# Minibinder variants against a Porphyromonas OmpR-family response regulator

The target is a DNA-binding response regulator of the OmpR family from Porphyromonas, a protein with REC and winged-helix domains.

Target sequence: MKSDKVKILLIDDTVYFGEELAEQLGALGFEVLYLSTPTGLDRVIRAFAPNLLFLDIDLGVGQSGIEICAELKSDHPTLPVILISSHTDAEMREKGIRSGAMGFVGKPLTASLLQAYAHLYIDKKESCHTPADAVYADLSCLGRLKVSFKRGLIFYPNNEVASISPIQCSILRTMMDRMGEEVTMDEIMENVWGRNSSVSSPASVYTAISMLRKLLRFDEGIRFRSVRGIGYRLDVES

Starting binder sequence: MSSEEQQEVIAVYLQMLATVQRRMKRADDKEDKKRAMALAARLIRFAREELRKNGFSEKQIKQLLRQFASFLRLFRRELDQ

Backbone model:
């Protein structure tokens, strides 16, 4: 029986995590093959015929994923390769793109994050991608960013995607629903945990807001401000 | 087919086998064991096809899979209880 499933090849040397991620992607409807080493990669690509390769840059010993990606371009020029890295600096990204990679994703990985990359890049010729708003109907605008609360994702203008935790997602939704308004800590906590909040933690909110500020920093017009004696306010400047 | 090419095909197969063994070892409830068996079936089918395409005889394939087949029979009996 022919499979209409999109085929993903995942190469990452963190075995238990890679296996779990591959299974989660399978549950999302992909046909996924996971390898912990790049041994026989050309042969696997020919046999499995993946639509997309997620390739970790740091594979322990041997060739880096960047070197492997560059070699694959000769034999498999139409296979989109998304490089995976723990390092997100501009130099690493530039090296990745010069190797012929279609895109770049930073750790930590989630199935939702990789699904977004798959949806944006599968069946594309070189350096092409599908705009997020052509793929996802549930996006809310936040300055130049697009947010999917349903999926817990932020889409950036440079075609990168980031995941946000459920707490971060709840806080961000609360602040966006009340854009330009001051929102108290108590109101934030009620929206995150509800009135039945014996497990609520102000420390968790502080941590989540700190991380949200980092995630939103891409757009300098987005201001997630503390308002002394009151709480927080989210503003977008044009 | 060279000895190096055969070693590469076997290495890919052994990676898949190790993945299946690890997944089955950590499976805990009945539904999780069913998912582990489904993964095993898919990877075994892929591996058999690749071995066959690369010139391994059915006898060689059976020999390579012997240890794994015994493991699957034991795991399947646990699932049926």
């Amino acid at each position: 029986m022919k499979s209409d499933k999109v085929k993903i090849l995942l190469i990452d040397d963190t075995v238990y995590f890679g296996e779990e991620l591959a299974e989660q992607l399978g549950a999302l409807g992909f046909e996924v093959l996971y390898l912990s080493t790049p041994t026989g990669l050309d042969r696997v690509i020919r046999a499995f015929a993946p639509n997309l390769l997620f390739l970790d840059i740091d594979l322990g010993v041997g060739q880096s994923g960047i070197e492997i990606c560059a070699e694959l371009k000769s034999d498999h020029p139409t296979l989109p390769v998304i490089l995976i890295s723990s390092h997100t600096d501009a130099e690493m990204r530039e090296k990745g793109i010069r190797s012929g990679a279609m895109g770049f994703v930073g750790k930590p990985l989630t199935a939702s994050l990789l699904q977004a990359y798959a949806h944006l890049y599968i069946d594309k010729k070189e350096s092409c991608h599908t705009p997020a708003d052509a793929v996802y109907a549930d996006l809310s605008c936040l300055g130049r960013l697009k947010v999917s609360f349903k999926r817990g994702l932020i889409f950036y203008p440079n075609n990168e995607v980031a995941s946000i935790s459920p707490i971060q997602c709840s806080i961000l939704r609360t602040m966006m629903d009340r854009m330009g308004e001051e929102v108290t800590m108590d109101e934030i906590m009620e929206n995150v945990w509800g009135r039945n909040s014996s497990v609520s933690s102000p420390a968790s909110v502080y941590t989540a807001i700190s991380m949200l500020r980092k995630l939103l920093r891409f757009d300098e017009g987005i201001r997630f401000r503390s308002v002394r004696g009151i709480g927080y306010r989210l503003d977008v400047e044009s | 087919m060279s000895s190096e090419e055969q070693q590469e095909v076997i290495a890919v197969y052994l990676q898949m086998l190790a993945t299946v063994q690890r997944r089955m070892k950590r499976a805990d409830d009945k539904e999780d064991k069913k998912r582990a068996m489904a993964l095993a079936a898919r990877l075994i089918r892929f591996a058999r096809e690749e071995l066959r395409k690369n010139g391994f005889s059915e006898k060689q394939i059976k020999q390579l899979l012997r240890q794994f087949a015994s493991f699957l029979r034991l795991f399947r009996r646990e699932l049926d209880q």

All structures and binding effects described here were predicted by computation, and none was measured.

## 1. Arg22 to Lys

Changing the binder's Arg22 to Lys gave a far poorer predicted binder than the starting design, which remained the template. From helix 1, the arginine had formed a salt bridge with target Glu19 and lain against target Val15 and Tyr16. The variant could not be placed on the target with confidence. Lysine keeps the charge but is shorter and lacks the flat guanidinium group, which may have mattered in this particular arrangement.

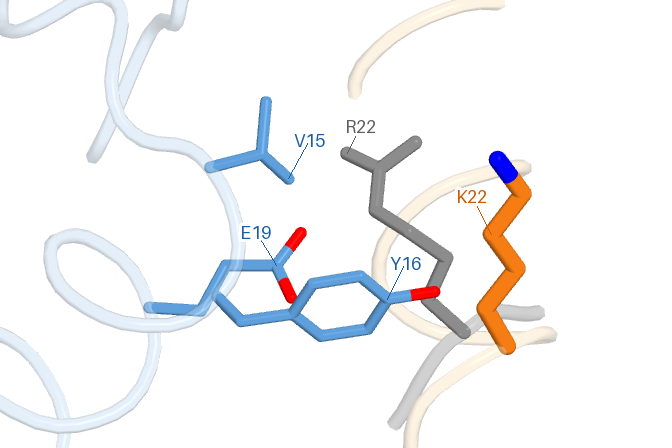
Arg22 to Lys, laid onto the earlier design's pose near target Val15, Tyr16 and Glu19, with the old side chain gray, the new one orange and target residues blue. Here and below, any dashes link polar atoms that lie close in one sampled model; the description keeps to bonds found in a majority of the models.

## 2. Phe46 to Tyr

Mutating Phe46 to Tyr, in binder helix 2, was expected to hurt, and the template was kept. The phenylalanine had sat against a hydrophobic patch formed by target Leu33, Ala47 and Phe48. Tyrosine retained Ala47 and Phe48 but lost Leu33, and the binder shifted. Helix 1 made some new contacts while giving up others, including those with target Gly40 and the Ser36 backbone. The added hydroxyl may have been hard to accommodate in the starting pose.

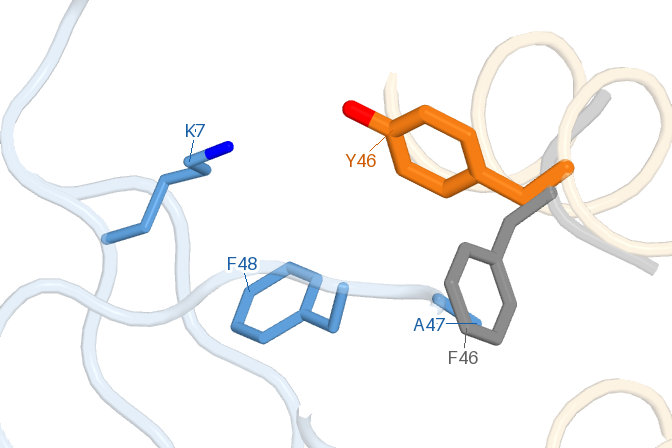
Phe46 to Tyr near target Lys7, Ala47 and Phe48, with the old binder laid onto the new pose.

## 3. Ala36 to Leu and Arg76 to Glu

The variant combining Ala36 to Leu in binder helix 2 with Arg76 to Glu in helix 3 scored above the template and replaced it. Neither position touched the target consistently, before or after, but the pose moved. Binder Met16 reached target Val44, and binder Arg23 settled against target Ala22 and hydrogen-bonded to its backbone. Binder Glu8, Val12 and Gln15 lost their respective contacts with target Gly40, Val44 and Ser36. The benefit was presumably indirect and could not be assigned to either mutation.

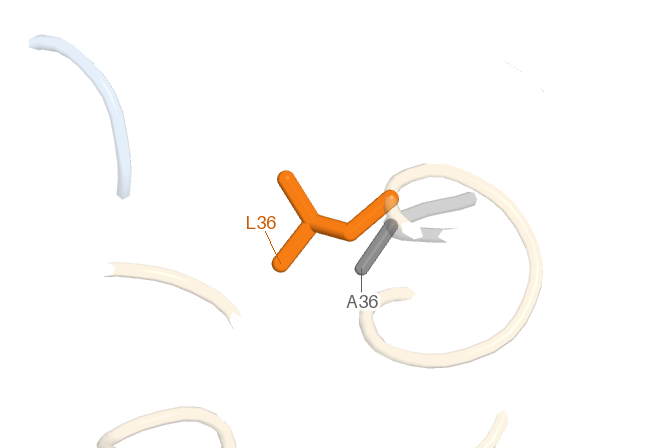
Ala36 to Leu, with the old binder laid onto the new pose and no target residue near enough to draw.

## 4. Val9 to Ile, Arg23 to Phe and Arg35 to Phe

Together, Val9 to Ile, Arg23 to Phe and Arg35 to Phe scored far below the template and were dropped. No reliable bound arrangement emerged. Binder Val9 had only grazed target Arg43, whereas both arginines had hydrogen-bonded to the target's main chain: Arg23 at Ala22 and Val32, and Arg35 at Gly26. A phenyl ring cannot donate such bonds, which is a plausible cause, although the mutations were not separated.

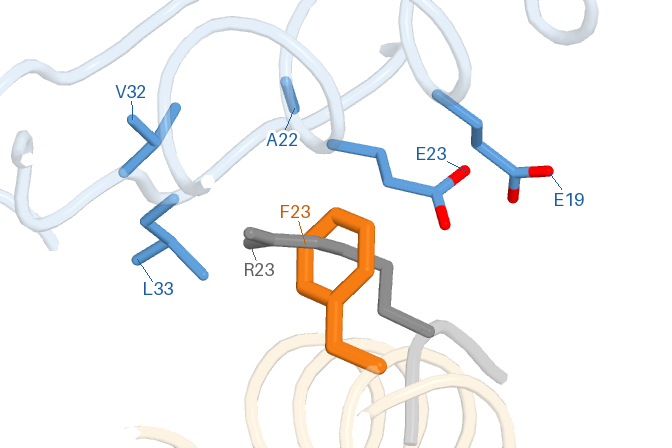
Arg23 to Phe, shown with target Glu19, Ala22, Glu23, Val32 and Leu33.

## 5. Gln15 to Arg and Arg23 to Tyr

Pairing Gln15 to Arg with Arg23 to Tyr, both in binder helix 1, was expected to hurt greatly, so the template stood. The prediction again failed to settle on a binding mode. Gln15 had made only marginal contact with target Thr37, while Arg23 had bridged the backbone of target Ala22 and Val32. A rigid ring with one hydroxyl probably could not reproduce that bridge, though the long, charged residue at position 15 may also have contributed.

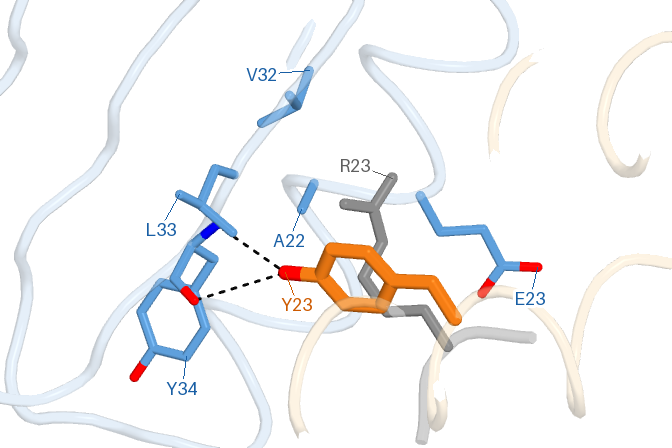
Arg23 to Tyr, shown with target Ala22, Glu23, Val32, Leu33 and Tyr34.

## 6. Arg42 to Asn

Replacing Arg42 with Asn in binder helix 2 produced a poorer predicted binder, which was not kept. The arginine had formed a salt bridge with Glu31 on a target strand, despite lying near the like charge of target Lys7. The short, neutral asparagine made no lasting contact. The salt bridge was apparently worth more than any relief from repulsion.

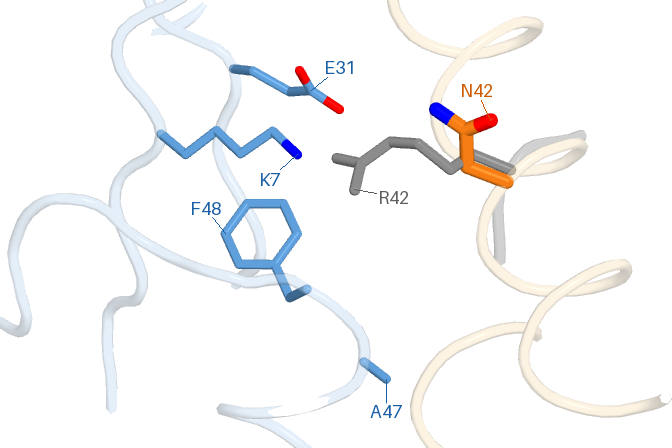
Arg42 to Asn, shown with target Lys7, Glu31, Ala47 and Phe48.

## 7. Ala18 to Gly

With Ala18 changed to Gly in binder helix 1, the variant scored above the template and took its place. Neither residue engaged the target in a sustained way. Glycine usually makes a helix less stable, and the contacts did not explain the gain.

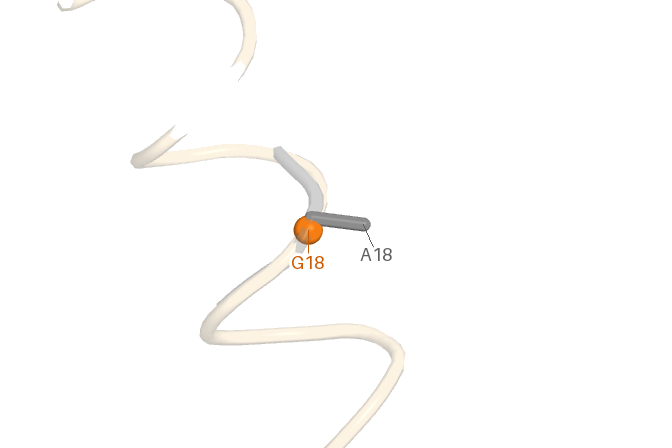
Ala18 to Gly, with no target residue close enough to appear.

## 8. Arg22 to Glu

The binder mutation Arg22 to Glu scored far below the template and was discarded. Arg22 had been paired with target Glu19, and the variant had no dependable placement. Reversing the charge would remove that salt bridge and point a carboxylate toward a target helix carrying Glu19, Glu20 and Glu23, so repulsion was the likely cause.

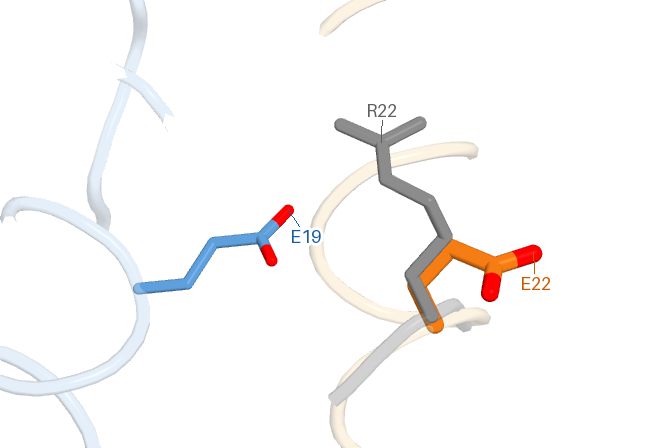
Arg22 to Glu beside target Glu19.

## 9. Gln15 to Leu and Asp32 to Ser

Gln15 to Leu, combined with Asp32 to Ser, left predicted binding about level, and the template was retained. Binder Gln15 had brushed target Thr37 and Thr39, whereas leucine rested more fully against Leu35 and Thr37. In binder helix 2, Asp32 had lacked a regular partner, and serine just reached target Glu23.

Binder Arg23 and Arg35 both gained salt bridges to that glutamate, but their respective packing against target Ala22 and Lys5 was lost, as was that of binder Leu43 against target Ala47. Gains and losses seemed to cancel.

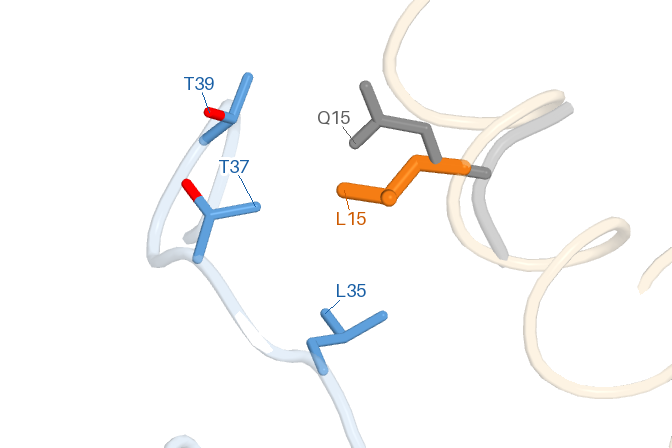
Gln15 to Leu, shown with target Leu35, Thr37 and Thr39.

## 10. Asp28 to Thr

Mutating Asp28 to Thr, in the loop between binder helices 1 and 2, was expected to help, and this variant became the template. Neither side chain held a contact with the target. Removing a negative charge from the end of the binder nearest the target's acidic helix might have been favorable, but no specific interaction accounted for the result.

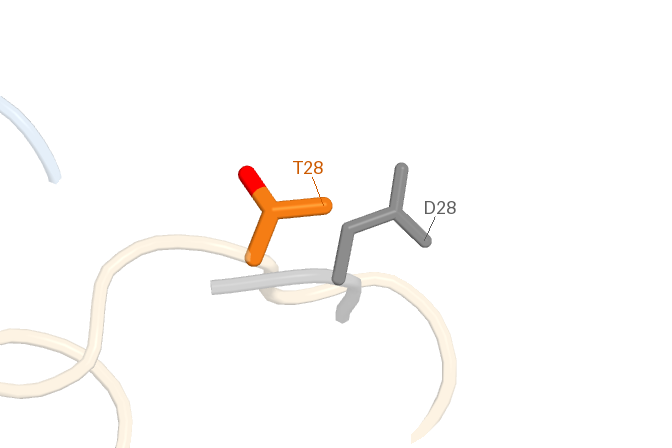
Asp28 to Thr, with no target residue within drawing range.

## 11. Val12 to Ile

Val12 to Ile, in binder helix 1, made for a poorer predicted binder and was not adopted. Valine had fitted against target Thr39, Gly40 and Arg43, where a loop leads into a helix. Isoleucine kept Gly40 and Arg43 but lost Thr39. The surface beside the glycine may have left too little room for even one extra carbon.

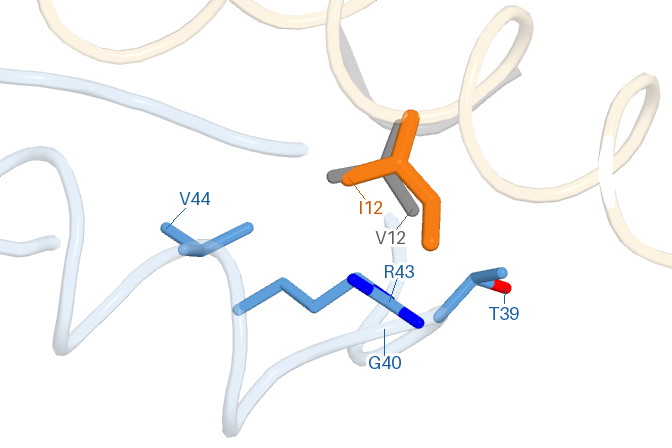
Val12 to Ile, shown with target Thr39, Gly40, Arg43 and Val44.

## 12. Arg22 to Lys

On the current template, Arg22 to Lys scored about the same, and the arginine stayed. Lysine preserved the salt bridge with target Glu19 and also lay along that side chain, while binder Arg23 lost its hydrogen bond to the backbone of target Ala22.

The same mutation had been very damaging in variant 1, when Arg22 also leaned against target Val15 and Tyr16. By this stage its role had narrowed to the salt bridge, which either basic residue could apparently supply.

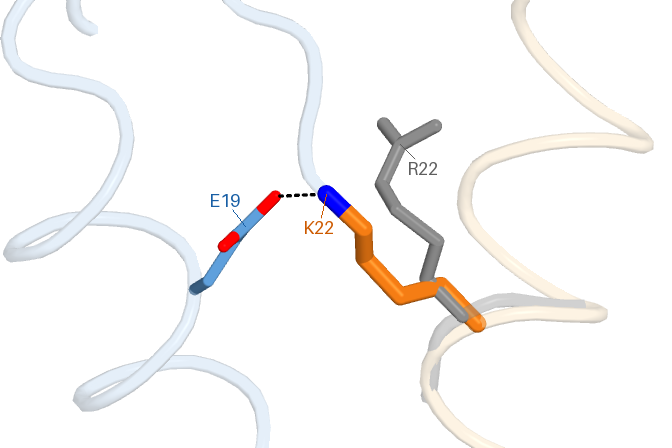
Arg22 to Lys beside target Glu19.

## 13. Arg23 to Gln and Phe46 to Tyr

The combination of Arg23 to Gln and Phe46 to Tyr was expected to hurt, leaving the template unchanged. Binder Gln23 only skimmed target Ala22, Val32 and Tyr34, without the backbone hydrogen bonds that arginine had made. Binder Tyr46 kept the phenylalanine's contact with target Ala47 and added Arg46, and binder Tyr13 came to rest against target Arg43. The lost hydrogen bonds may have outweighed the new packing, but neither mutation was isolated.

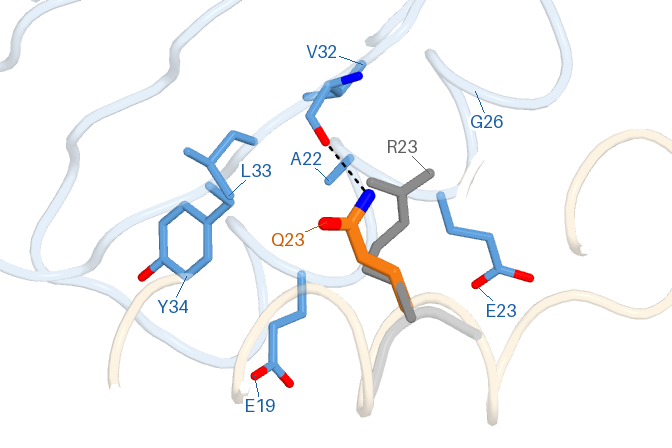
Arg23 to Gln, shown with target Glu19, Ala22, Glu23, Gly26, Val32, Leu33 and Tyr34.

## 14. Val20 to Ala, Arg23 to Gln and Asp32 to Ala

A variant carrying Val20 to Ala, Arg23 to Gln and Asp32 to Ala was essentially unchanged in predicted binding and did not displace the template. The alanines gave up binder Val20's faint contact with target Leu33 and most of Asp32's contact with target Gly26. Here Gln23 hydrogen-bonded to the backbone of target Val32 and Tyr34, suggesting that an amide could stand in for arginine when suitably positioned.

Elsewhere, binder Tyr13 and Thr19 gained contacts with target Arg43 and Leu33, respectively. Binder Val12 lost target Thr39, and binder Arg26 traded its salt bridge with target Glu19 for simple packing.

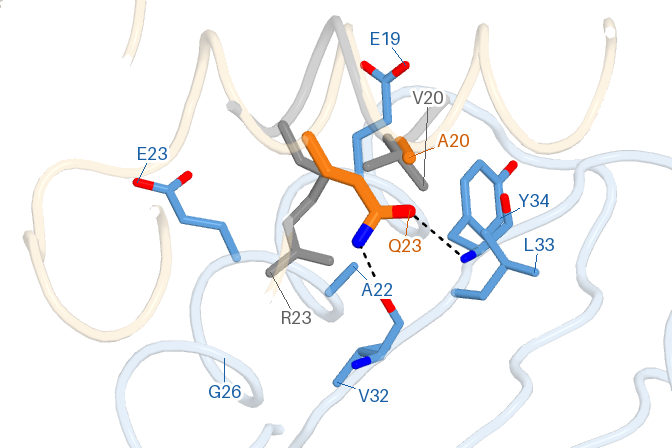
Arg23 to Gln and Val20 to Ala, shown with target Glu19, Ala22, Glu23, Gly26, Val32, Leu33 and Tyr34.

## 15. Arg42 to Thr

Substituting Thr for binder Arg42 gave a much poorer predicted binder, and the template was kept. The salt bridge with target Glu31 disappeared, leaving only a slight touch on target Ala47. Binder Leu39 also lost its contact with Glu31. As with asparagine, a short neutral side chain seemed unable to hold helix 2 against this strand, and the additional loss at Leu39 may explain the larger penalty.

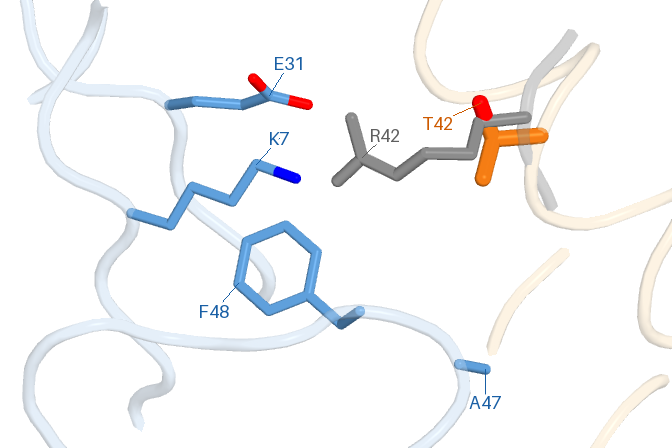
Arg42 to Thr, shown with target Lys7, Glu31, Ala47 and Phe48.

## 16. Arg23 to Gln and Arg35 to Asp

Arg23 to Gln together with Arg35 to Asp scored below the template and was set aside. Binder Gln23 kept the hydrogen bond to the backbone of target Val32 but not the one to Ala22. Binder Arg35 had bonded to the backbone of target Gly26 and lain against Gly29, and aspartate exchanged these contacts for a salt bridge with target Lys5.

Binder Thr19 gained contact with target Tyr34, but binder Arg26 lost its salt bridge with target Glu19. The new charge pair apparently did not make up for the combined losses.

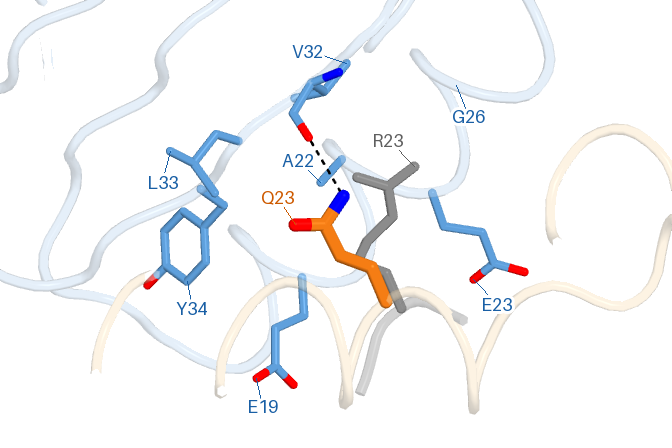
Arg23 to Gln, shown with target Glu19, Ala22, Glu23, Gly26, Val32, Leu33 and Tyr34.

## 17. Arg23 to Glu

Binder Arg23 to Glu was expected to hurt severely and was not carried forward. The position of the binder became uncertain. A carboxylate cannot donate the hydrogen bonds that arginine had made to the backbone of target Ala22 and Val32, and it would probably be repelled by target Glu19 and Glu23. As the only lone mutation at this position, it gave the clearest evidence that the residue mattered.

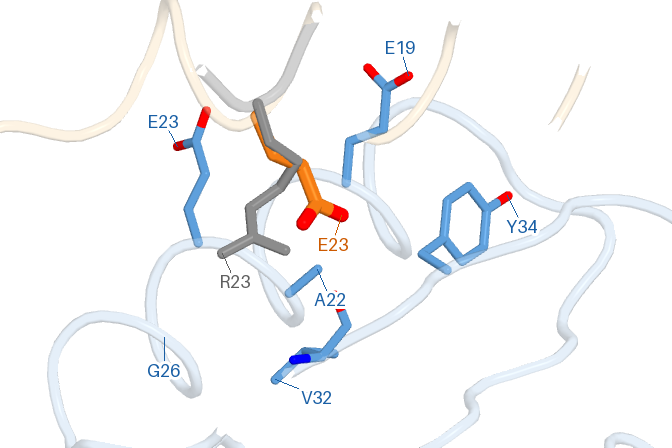
Arg23 to Glu, laid onto the earlier design's pose with target Glu19, Ala22, Glu23, Gly26, Val32 and Tyr34.

## 18. Val9 to Ile, Phe46 to Tyr and Glu50 to Asp

Introducing Val9 to Ile, Phe46 to Tyr and Glu50 to Asp yielded a better predicted binder, which became the template. Binder Ile9 kept valine's contact with target Arg43, and the shorter Asp50 preserved the salt bridge to that same arginine. Binder Tyr46 lay against target Arg46 as well as Ala47. Binder Tyr13 moved from target Ala47 to Arg43, and binder Val12 lost target Thr39.

A closer fit around the two target arginines may explain the gain. No single mutation could be credited, especially as Tyr46 had also appeared in two lower-scoring variants.

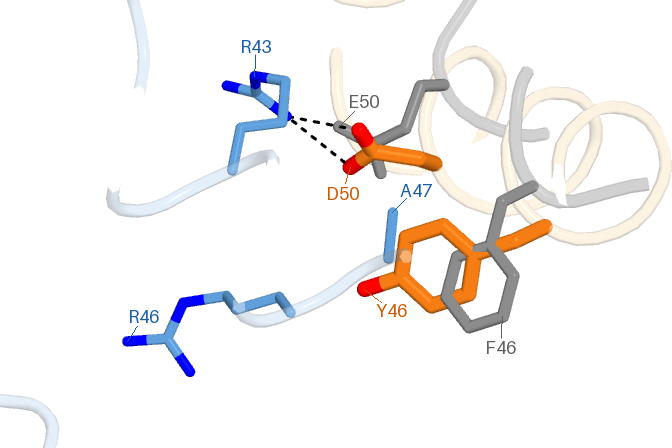
Phe46 to Tyr and Glu50 to Asp, shown with target Arg43, Arg46 and Ala47.

## The final design

Variant 18 was the best overall, scoring far above the starting design with a confidently predicted interface. It carried Val9 to Ile, Ala18 to Gly, Asp28 to Thr, Ala36 to Leu, Phe46 to Tyr, Glu50 to Asp and Arg76 to Glu.

Final binder sequence: MSSEEQQEIIAVYLQMLGTVQRRMKRATDKEDKKRLMALAARLIRYAREDLRKNGFSEKQIKQLLRQFASFLRLFERELDQ

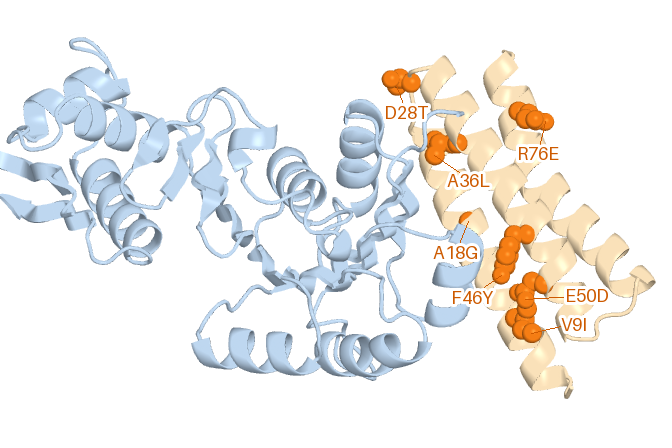
The whole final complex, with the target pale blue, the binder pale orange and the side chains that differ from the start as orange spheres.

## What the predictions favor on this target

The predictions favor basic residues facing the target's acidic helix. Binder Arg22 paired with target Glu19, and binder Arg26 with Glu19, Glu20 and Glu23. Position 23 called for a long hydrogen-bond donor, preferably arginine, to reach the backbone of target Ala22 and Val32. Position 42 needed similar reach and a positive charge for target Glu31.

The middle of the modelled interface was largely hydrophobic. Binder Met16 covered target Leu33, Val44 and Ala47, with binder Leu39 against Phe48 and Leu43 against Ala47. Alongside, binder Gln15 and Thr19 hydrogen-bonded to target Thr37 and the Tyr34 backbone, respectively. Target Arg43 was best served by packing from binder Ile9, Val12 and Tyr13, with an acid at position 50. An aromatic ring at binder position 46 covered target Ala47, though tyrosine was favored only in combination.

The predictions argue against glutamate at binder positions 22 and 23, short neutral residues at 42, and enlarging Val12. Aromatic residues at 23 are also suspect, although they were tested only with other mutations. Lysine at 22 and glutamine at 23 were tolerated in some backgrounds but offered no advantage. Several predicted gains came from positions away from the interface, so these are worth exploring, with each mutation checked again whenever the pose changes.